Redesigning a nanobody against a heavy metal-associated plant protein

The target is heavy metal-associated isoprenylated plant protein 16-like, from Lamiales.

Target sequence, possibly a single domain: MKQKIVIKVSMNDEKSRSKALKISVCVSGVESAALTGGGKNQVEVVGEGIDAVELTRRLRKNVAYAELVSVGEGKKEAP

Starting nanobody, numbered sequentially rather than by an antibody scheme: QVQLQESGGGLVQAGGSLRLSCAASGRISSAAAVGWYRQAPGKERELVATIYMNGNADYADSVRGRFTIARDNAKNTVYLQMNSLNPEDTAVYYCNAEGYDYEYDRFVQYWGQGTQVTVSS

A model of the two together, with the target as the first chain:
């Protein structure tokens, strides 16, 4: 069963947004990552066995203030 | 759709060199960044190097000074030159391209299938 995790991150430039994606795809179990939301301030990951708390912690430590928004059942996204 | 294909992996002795290539095809607009990641058995995937549209590059500390990432826009290809290889560099290396997809209003990533690099002692 795939997980979909959404984390709001206070990203305000393209460099921080790219960094957030790079950190996210290195977390165990993450299969895909995307930026979503109106200001592209949400990191959305899909995968299996993802530790959502650890992902949030790495984003908070390395990118900016981050808060876990949701953890749910995910669907595999098109490319 | 964007397709990425890695090549250039193989077996090499410690101290040797390899050059990996990542050729892109398909409907990618300007990629904001292209990078190489690697994953050894039992480890998390780690970022190795990134090259941005403006030509700037970033490297993981473990490869800084030994690896060089470069872009050949005419061939739509990114290279990773790997020098002074040691057994700890053994991993599957993946190419990754990041770009904004205006149709789906998402910043997306595309992955290659990976190429094995094995460094013998």
């Amino acid at each position: 069963m795939k997980q979909k995790i959404v984390i709001k991150v206070s990203m305000n430039d393209e460099k921080s947004r790219s960094k957030a994606l790079k950190i996210s795809v290195c977390v165990s179990g993450v299969e895909s990552a995307a930026l979503t939301g109106g200001g592209k301030n949400q990191v959305e990951v899909v995968g299996e066995g993802i530790d959502a708390v650890e992902l949030t912690r790495r984003l908070r430590k390395n990118v900016a203030y981050a808060e876990l928004v949701s953890v749910g059942e995910g669907k595999k996204e098109a490319p | 759709q964007v397709q990425l294909q890695e090549s250039g992996g193989g077996l090499v002795q410690a101290g040797g060199s390899l050059r990996l290539s990542c050729a892109a095809s398909g409907r990618i607009s300007s990629a904001a960044a292209v990078g190489w990641y690697r994953q050894a058995p039992g480890k998390e995937r780690e970022l190795v190097a990134t090259i941005y549209m403006n030509g700037n590059a970033d490297y993981a500390d473990s490869v800084r000074g030994r690896f060089t990432i470069a872009r050949d826009n005419a061939k739509n290809t990114v290279y990773l030159q790997m020098n002074s290889l040691n057994p700890e560099d053994t991993a599957v290396y993946y190419c990754n391209a990041e770009g904004y997809d205006y149709e789906y209003d998402r910043f997306v990533q595309y992955w290659g299938q990976g190429t094995q690099v094995t460094v013998s002692s």

The structures and binding effects described here, however plausible, are computed predictions and have not been measured.

Round 1 pairs Y52N with E98D, and the variant is predicted to associate with the target less readily than the parent sequence, meaning the best design so far. In the parent, binder Glu98 in CDR3 hydrogen-bonds to target Ser18 and forms a salt bridge with Lys22, while Tyr52 in CDR2 only grazes those residues. Aspartate keeps the charge but shortens the reach, and asparagine removes the ring. The variant cannot be placed reliably on the target, so either change could be responsible. Neither is kept.

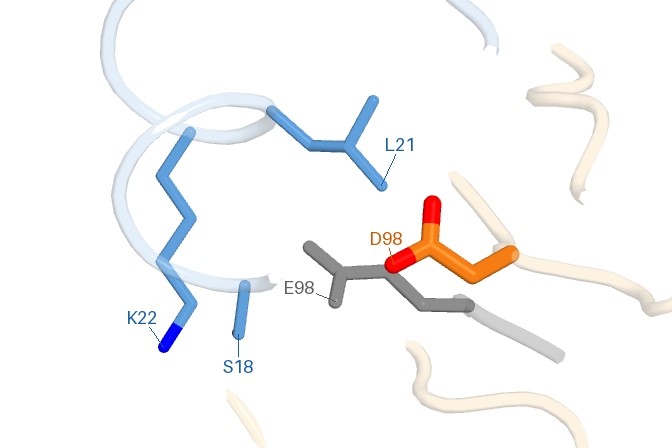
E98D beside target Ser18, Leu21 and Lys22, with the old side chain gray, the new one orange and target residues blue. Only one of the repeated predictions is pictured each time, with dashes for its possible hydrogen bonds; the discussion ignores those that don't recur across predictions.

Round 2 swaps Y52Q and F107Y into the parent sequence, which impairs predicted binding. Binder Phe107 in CDR3 rests against target Leu35, and their backbones share a hydrogen bond. Tyrosine adds a hydroxyl that may be costly to bury against leucine, but no dependable structure emerges to show this, and Y52Q may contribute. The pair is dropped.

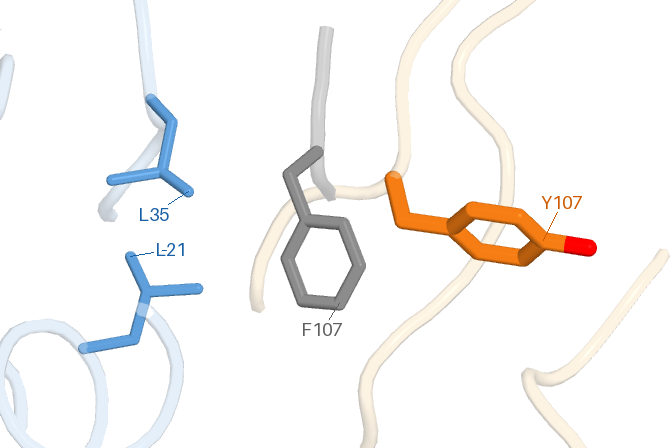
F107Y with target Leu21 and Leu35.

Carrying A32L in round 3, the binder is expected to attach about as firmly as before. Its Ala32, in CDR1, makes no lasting contact, and the longer leucine just brushes target Glu14. A hydrocarbon side chain presumably gains little from skimming a charged one. The parent sequence stands.

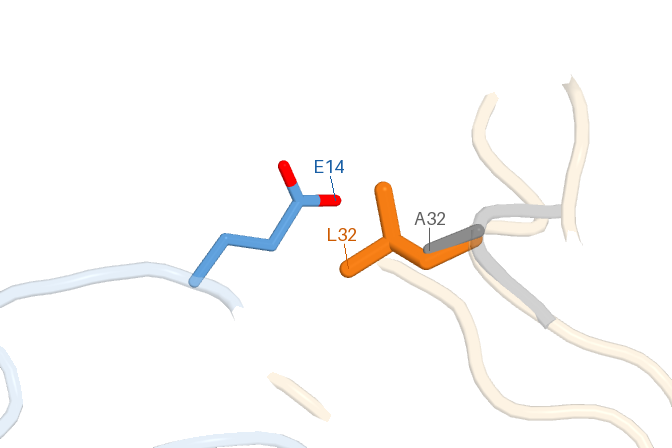
A32L with target Glu14.

In round 4, the variant with R106Y and Q109V, both in CDR3, is predicted to associate about as readily as the parent sequence and is not adopted. Binder Arg106 forms salt bridges with target Glu44 and Glu77. Tyrosine finds no steady partner, and the bridge from binder Asp105 to target Lys40 also goes. Meanwhile, binder Val109 settles against target Leu21, which glutamine only grazed. A loss and a gain may be cancelling.

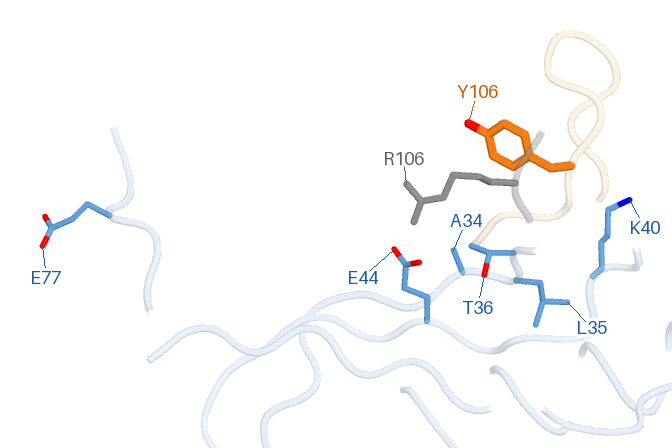
R106Y among target residues including Lys40, Glu44 and Glu77.

Swapped alone into the parent sequence in round 5, Q109Y impairs predicted binding and is discarded. Binder Gln109 lies at the edge of a nonpolar patch formed by target Leu21, Val25 and Ala33. An aromatic ring might seem suited to such a patch, but it may be too bulky here. With no trustworthy bound structure, that remains a guess.

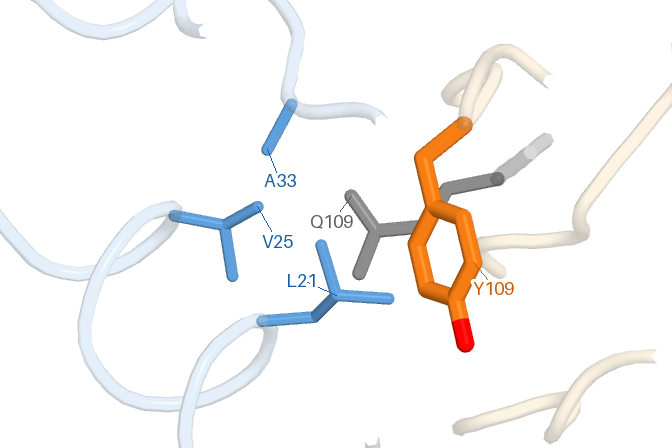
Q109Y with target Leu21, Val25 and Ala33.

With N56D in round 6, the binder is expected to attach far more firmly, and this becomes the parent sequence. Neither asparagine nor aspartate at this CDR2 position holds a contact with the target. The new packing appears in CDR3, where binder Tyr104 meets target Ala78, Val108 meets Pro79, and Gln109 meets Leu21. The added negative charge might favor the target's nearby lysines from a distance, but local contacts do not explain so large a gain.

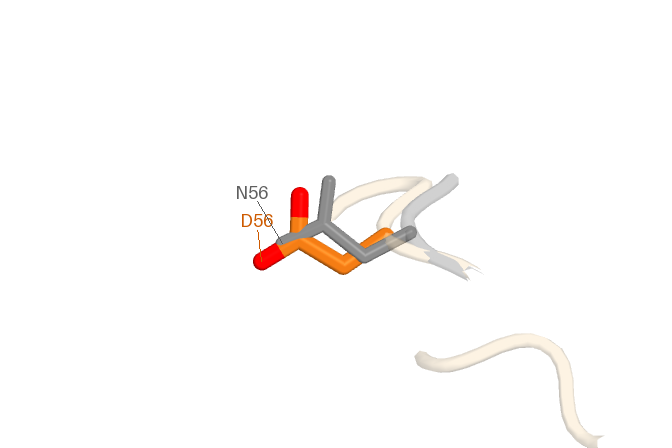
N56D, with no target residue near enough to be drawn.

The round 7 variant, with E98D and Q109F, is predicted to associate far less readily than the parent sequence and is rejected. Locally, little looks amiss: binder Asp98 keeps the bonds to target Ser18 and Lys22, and Phe109 spreads over target Leu21, Val25 and Ala33. Elsewhere, binder Tyr37 and Tyr52 gain contacts, but binder Glu44 loses a hydrogen bond to target Ser28, Asp105 its bridge to Lys40, and Arg106 its packing on Thr36. This suggests that the binder shifts to accommodate the substitutions, at a net cost.

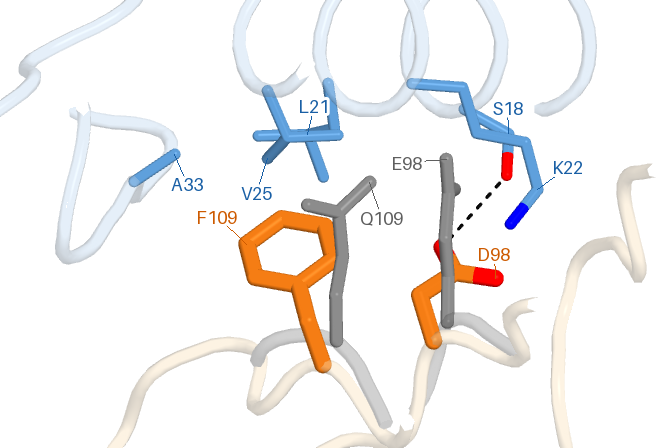
E98D and Q109F with target Ser18, Leu21, Lys22, Val25 and Ala33, the old binder superimposed on the new pose.

Introduced together in round 8, the CDR3 substitutions F107L and Y110H greatly impair modelled binding and are not kept. Binder Leu107 preserves the packing against target Leu21 and Leu35 and the backbone hydrogen bond, though with a smaller surface. Binder His110 gives up the contact that tyrosine made with target Pro79, and Tyr104 leaves target Ala78. Aromatic rings stack well on proline, so a looser hold on the target's tail is a plausible cause, as is thinner packing at position 107.

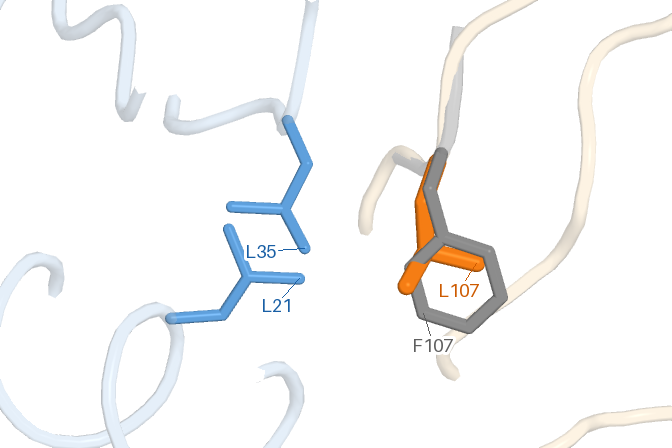
F107L with target Leu21 and Leu35.

Carrying D105G and R106K in round 9, the binder is expected to attach far less firmly, so the parent sequence stays. Glycine removes the salt bridge to target Lys40 and may make CDR3 floppier. Binder Lys106 retains arginine's bridge to target Glu44 and its contact with Thr36, and adds packing on Ala34, but it sits near the like charge of target Lys4. This round alone cannot separate these effects.

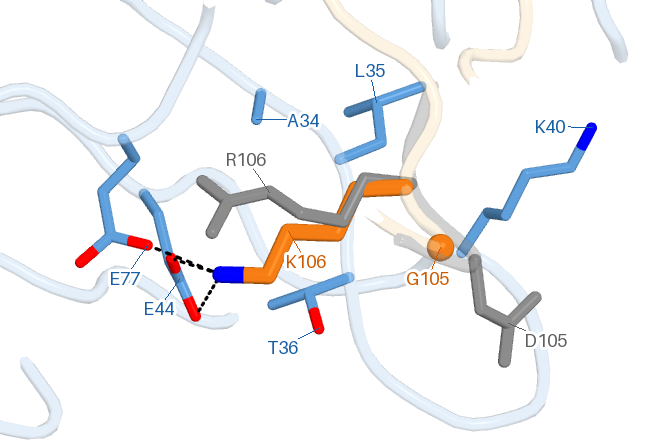
D105G and R106K among target residues including Ala34, Thr36, Lys40 and Glu44.

Round 10 combines R106K with Q109V, giving a variant predicted to associate more readily, and both substitutions enter the parent sequence. Binder Lys106 again bridges to target Glu44 and touches Ala34, still close to Lys4. Binder Val109 lies against target Leu21 and adds a backbone-to-backbone hydrogen bond with Ala33. Valine favors an extended backbone, which may help it pair with this target strand. Binder Tyr104 also reaches target Glu77. The bridge from binder Asp105 to target Lys40 disappears here too, so neither its loss nor Lys106 seems sufficient to explain round 9.

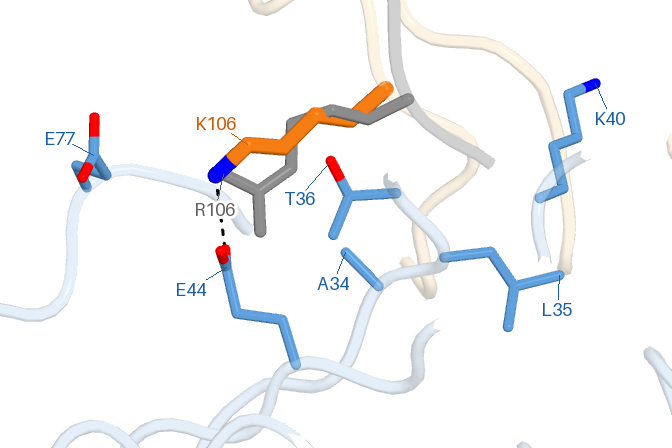
R106K among target residues including Ala34, Thr36, Glu44 and Glu77.

Swapped into the parent sequence in round 11, F107W and V108Y impair predicted binding and are set aside. Binder Trp107 keeps its hold on target Leu35 but trades packing on Leu21 for Lys40. Binder Tyr108, replacing a valine in only light contact, lies against target Ala34, Glu77 and Pro79 and hydrogen-bonds to the backbone of Glu77 and Ala78, while binder Tyr104 loses Ala78. The nonpolar contact with Leu21 may be worth more than new bonds to a probably flexible tail.

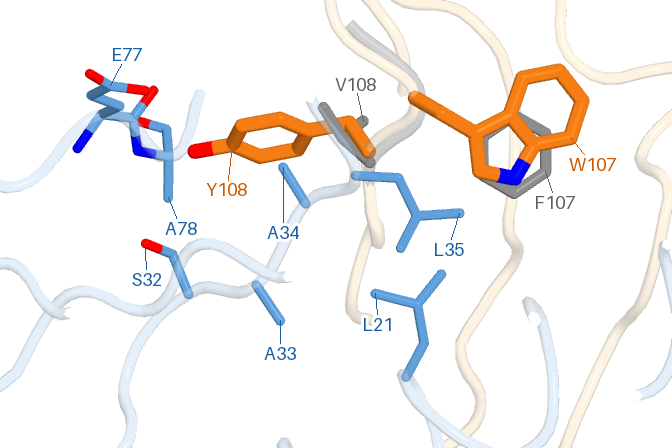
F107W and V108Y among target residues including Leu21, Ala34, Leu35, Glu77 and Ala78.

With K106H alone in round 12, the binder is expected to attach far less firmly, and lysine stays. No reliable bound arrangement is found. Histidine is shorter and mostly uncharged, so it probably cannot replace the salt bridge from binder Lys106 to target Glu44. Uncharged tyrosine is tolerated in round 4, but there it arrives with Q109V, which may mask a loss.

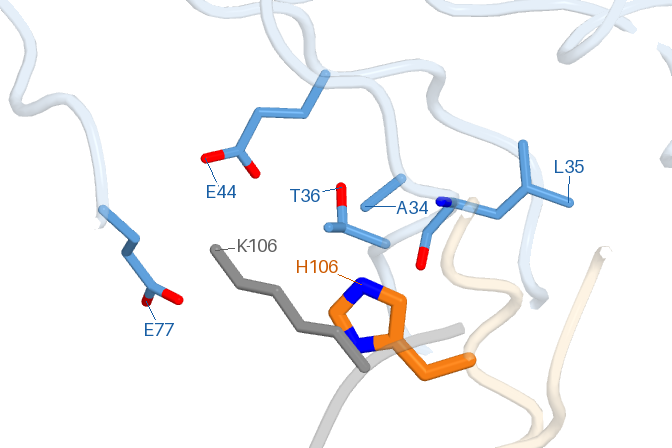
K106H with target Ala34, Leu35, Thr36, Glu44 and Glu77.

In round 13, the Y104N variant is predicted to associate less readily than the parent sequence and is dropped. Binder Tyr104 in CDR3 lies along target Glu77, Ala78 and Pro79, whereas the small, polar asparagine holds none of them. Binder Tyr110 also loses Pro79, suggesting that these rings steady the tail together. The bridge from binder Asp105 to target Lys40 returns without making up the difference.

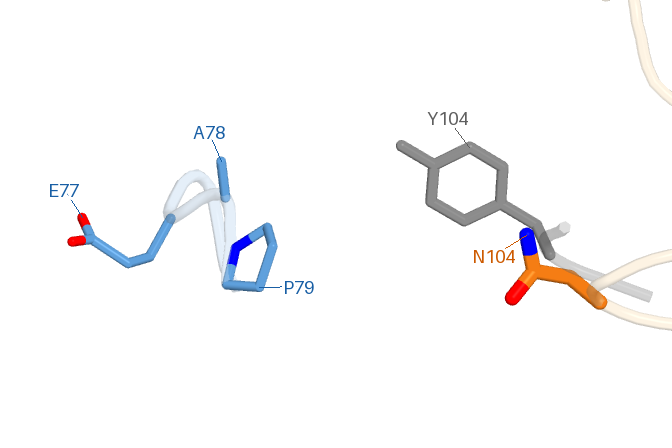
Y104N with target Glu77, Ala78 and Pro79.

Round 14 places M53R and N54D in CDR2, which boosts predicted binding, and both join the parent sequence. Neither original residue has a stable contact. Now binder Arg53 forms a salt bridge with target Glu14, while Asp54 skims Lys15. Binder Asp56, acquired earlier, bridges to that same lysine, Tyr52 leans against it, and Lys106 gains a hydrogen bond to the backbone of target Glu77. CDR2 appears to complement the adjacent opposite charges on the target helix, though each substitution's share is unknown.

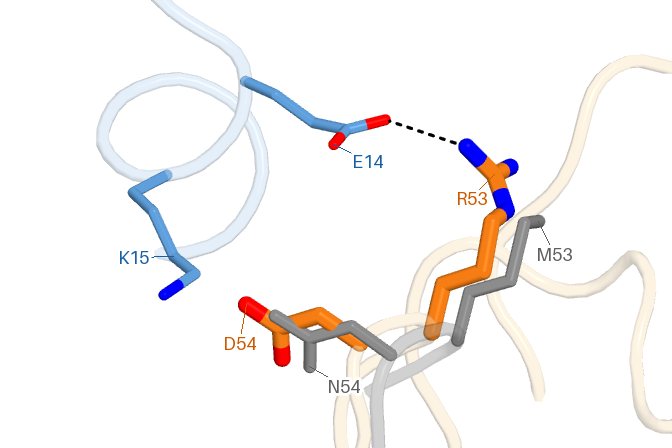
M53R and N54D with target Glu14 and Lys15.

Carrying V109F in round 15, the binder is expected to attach far less firmly, so valine remains. The ring covers target Leu21, Val25 and Ala33, but the backbone hydrogen bond to Ala33 is gone. Binder Glu44 also loses its bond to the backbone of target Ser28, Glu98 leaves Leu21, and Tyr104 leaves Glu77. Together with rounds 5 and 7, this suggests that an aromatic side chain here pushes the surrounding interface out of place.

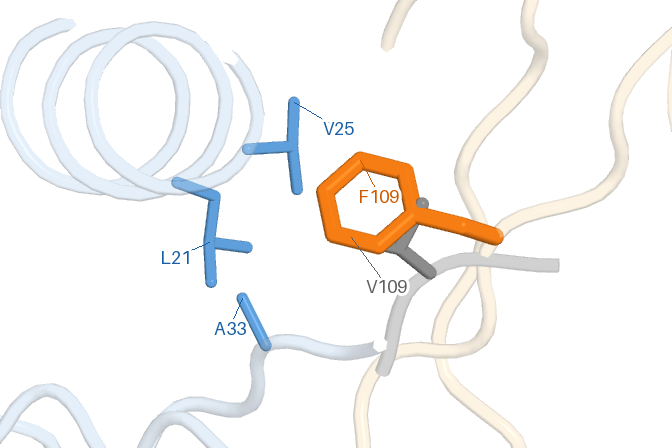
V109F with target Leu21, Val25 and Ala33.

The round 16 variant, with E98Y and V108H, is predicted to associate far less readily than the parent sequence and is rejected. In the parent, binder Glu98 bonds to target Ser18 and Lys22 and touches Leu21, while Val108 rests on target Pro79. Tyrosine replaces a charge with bulk, and histidine puts a polar ring in place of a small nonpolar group. Either could hurt, and the variant's position on the target is too uncertain to tell which.

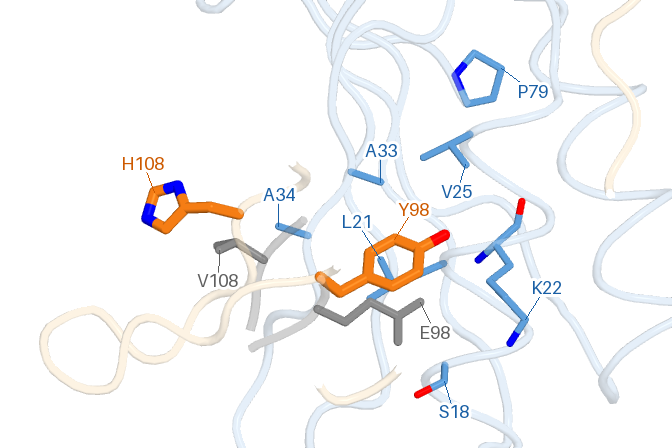
E98Y and V108H among target residues including Ser18, Leu21, Lys22 and Pro79.

The best design overall comes from round 14. It carries M53R, N54D, N56D, R106K and Q109V, has a confidently modelled interface, and is predicted to bind far better than the starting nanobody.

Its sequence: QVQLQESGGGLVQAGGSLRLSCAASGRISSAAAVGWYRQAPGKERELVATIYRDGDADYADSVRGRFTIARDNAKNTVYLQMNSLNPEDTAVYYCNAEGYDYEYDKFVVYWGQGTQVTVSS

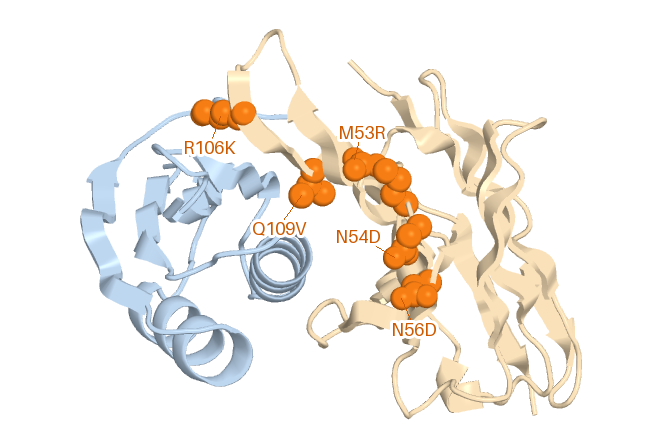
The whole final complex, with the target pale blue, the binder pale orange and side chains that differ from the start as orange spheres.

The predictions favor a binder that matches the charges on the target helix: Arg53 facing target Glu14, Asp56 facing Lys15 with Asp54 nearby, and Glu98 reaching Ser18 and Lys22. In CDR3, they favor a long, positive side chain at 106 for target Glu44, phenylalanine at 107 against Leu21 and Leu35, and a compact valine at 109, with the backbones of 107 and 109 bonded to the target strand. Binder Tyr104, Val108 and Tyr110 supply aromatic and nonpolar surface for the target's tail. The framework, never varied here, adds Tyr37 and Trp111 against target Val25, and binder Glu44 against target Ser28 and Arg58.

The predictions most clearly disfavor aromatic rings at binder position 109, histidine at 106 and asparagine at 104. Replacing Glu98, Asp105, Phe107, Val108 or Tyr110 also fares poorly, although each is tested only in combination. Extra contacts at one position are not enough to improve predicted binding when the backbone pairing or packing around it gives way.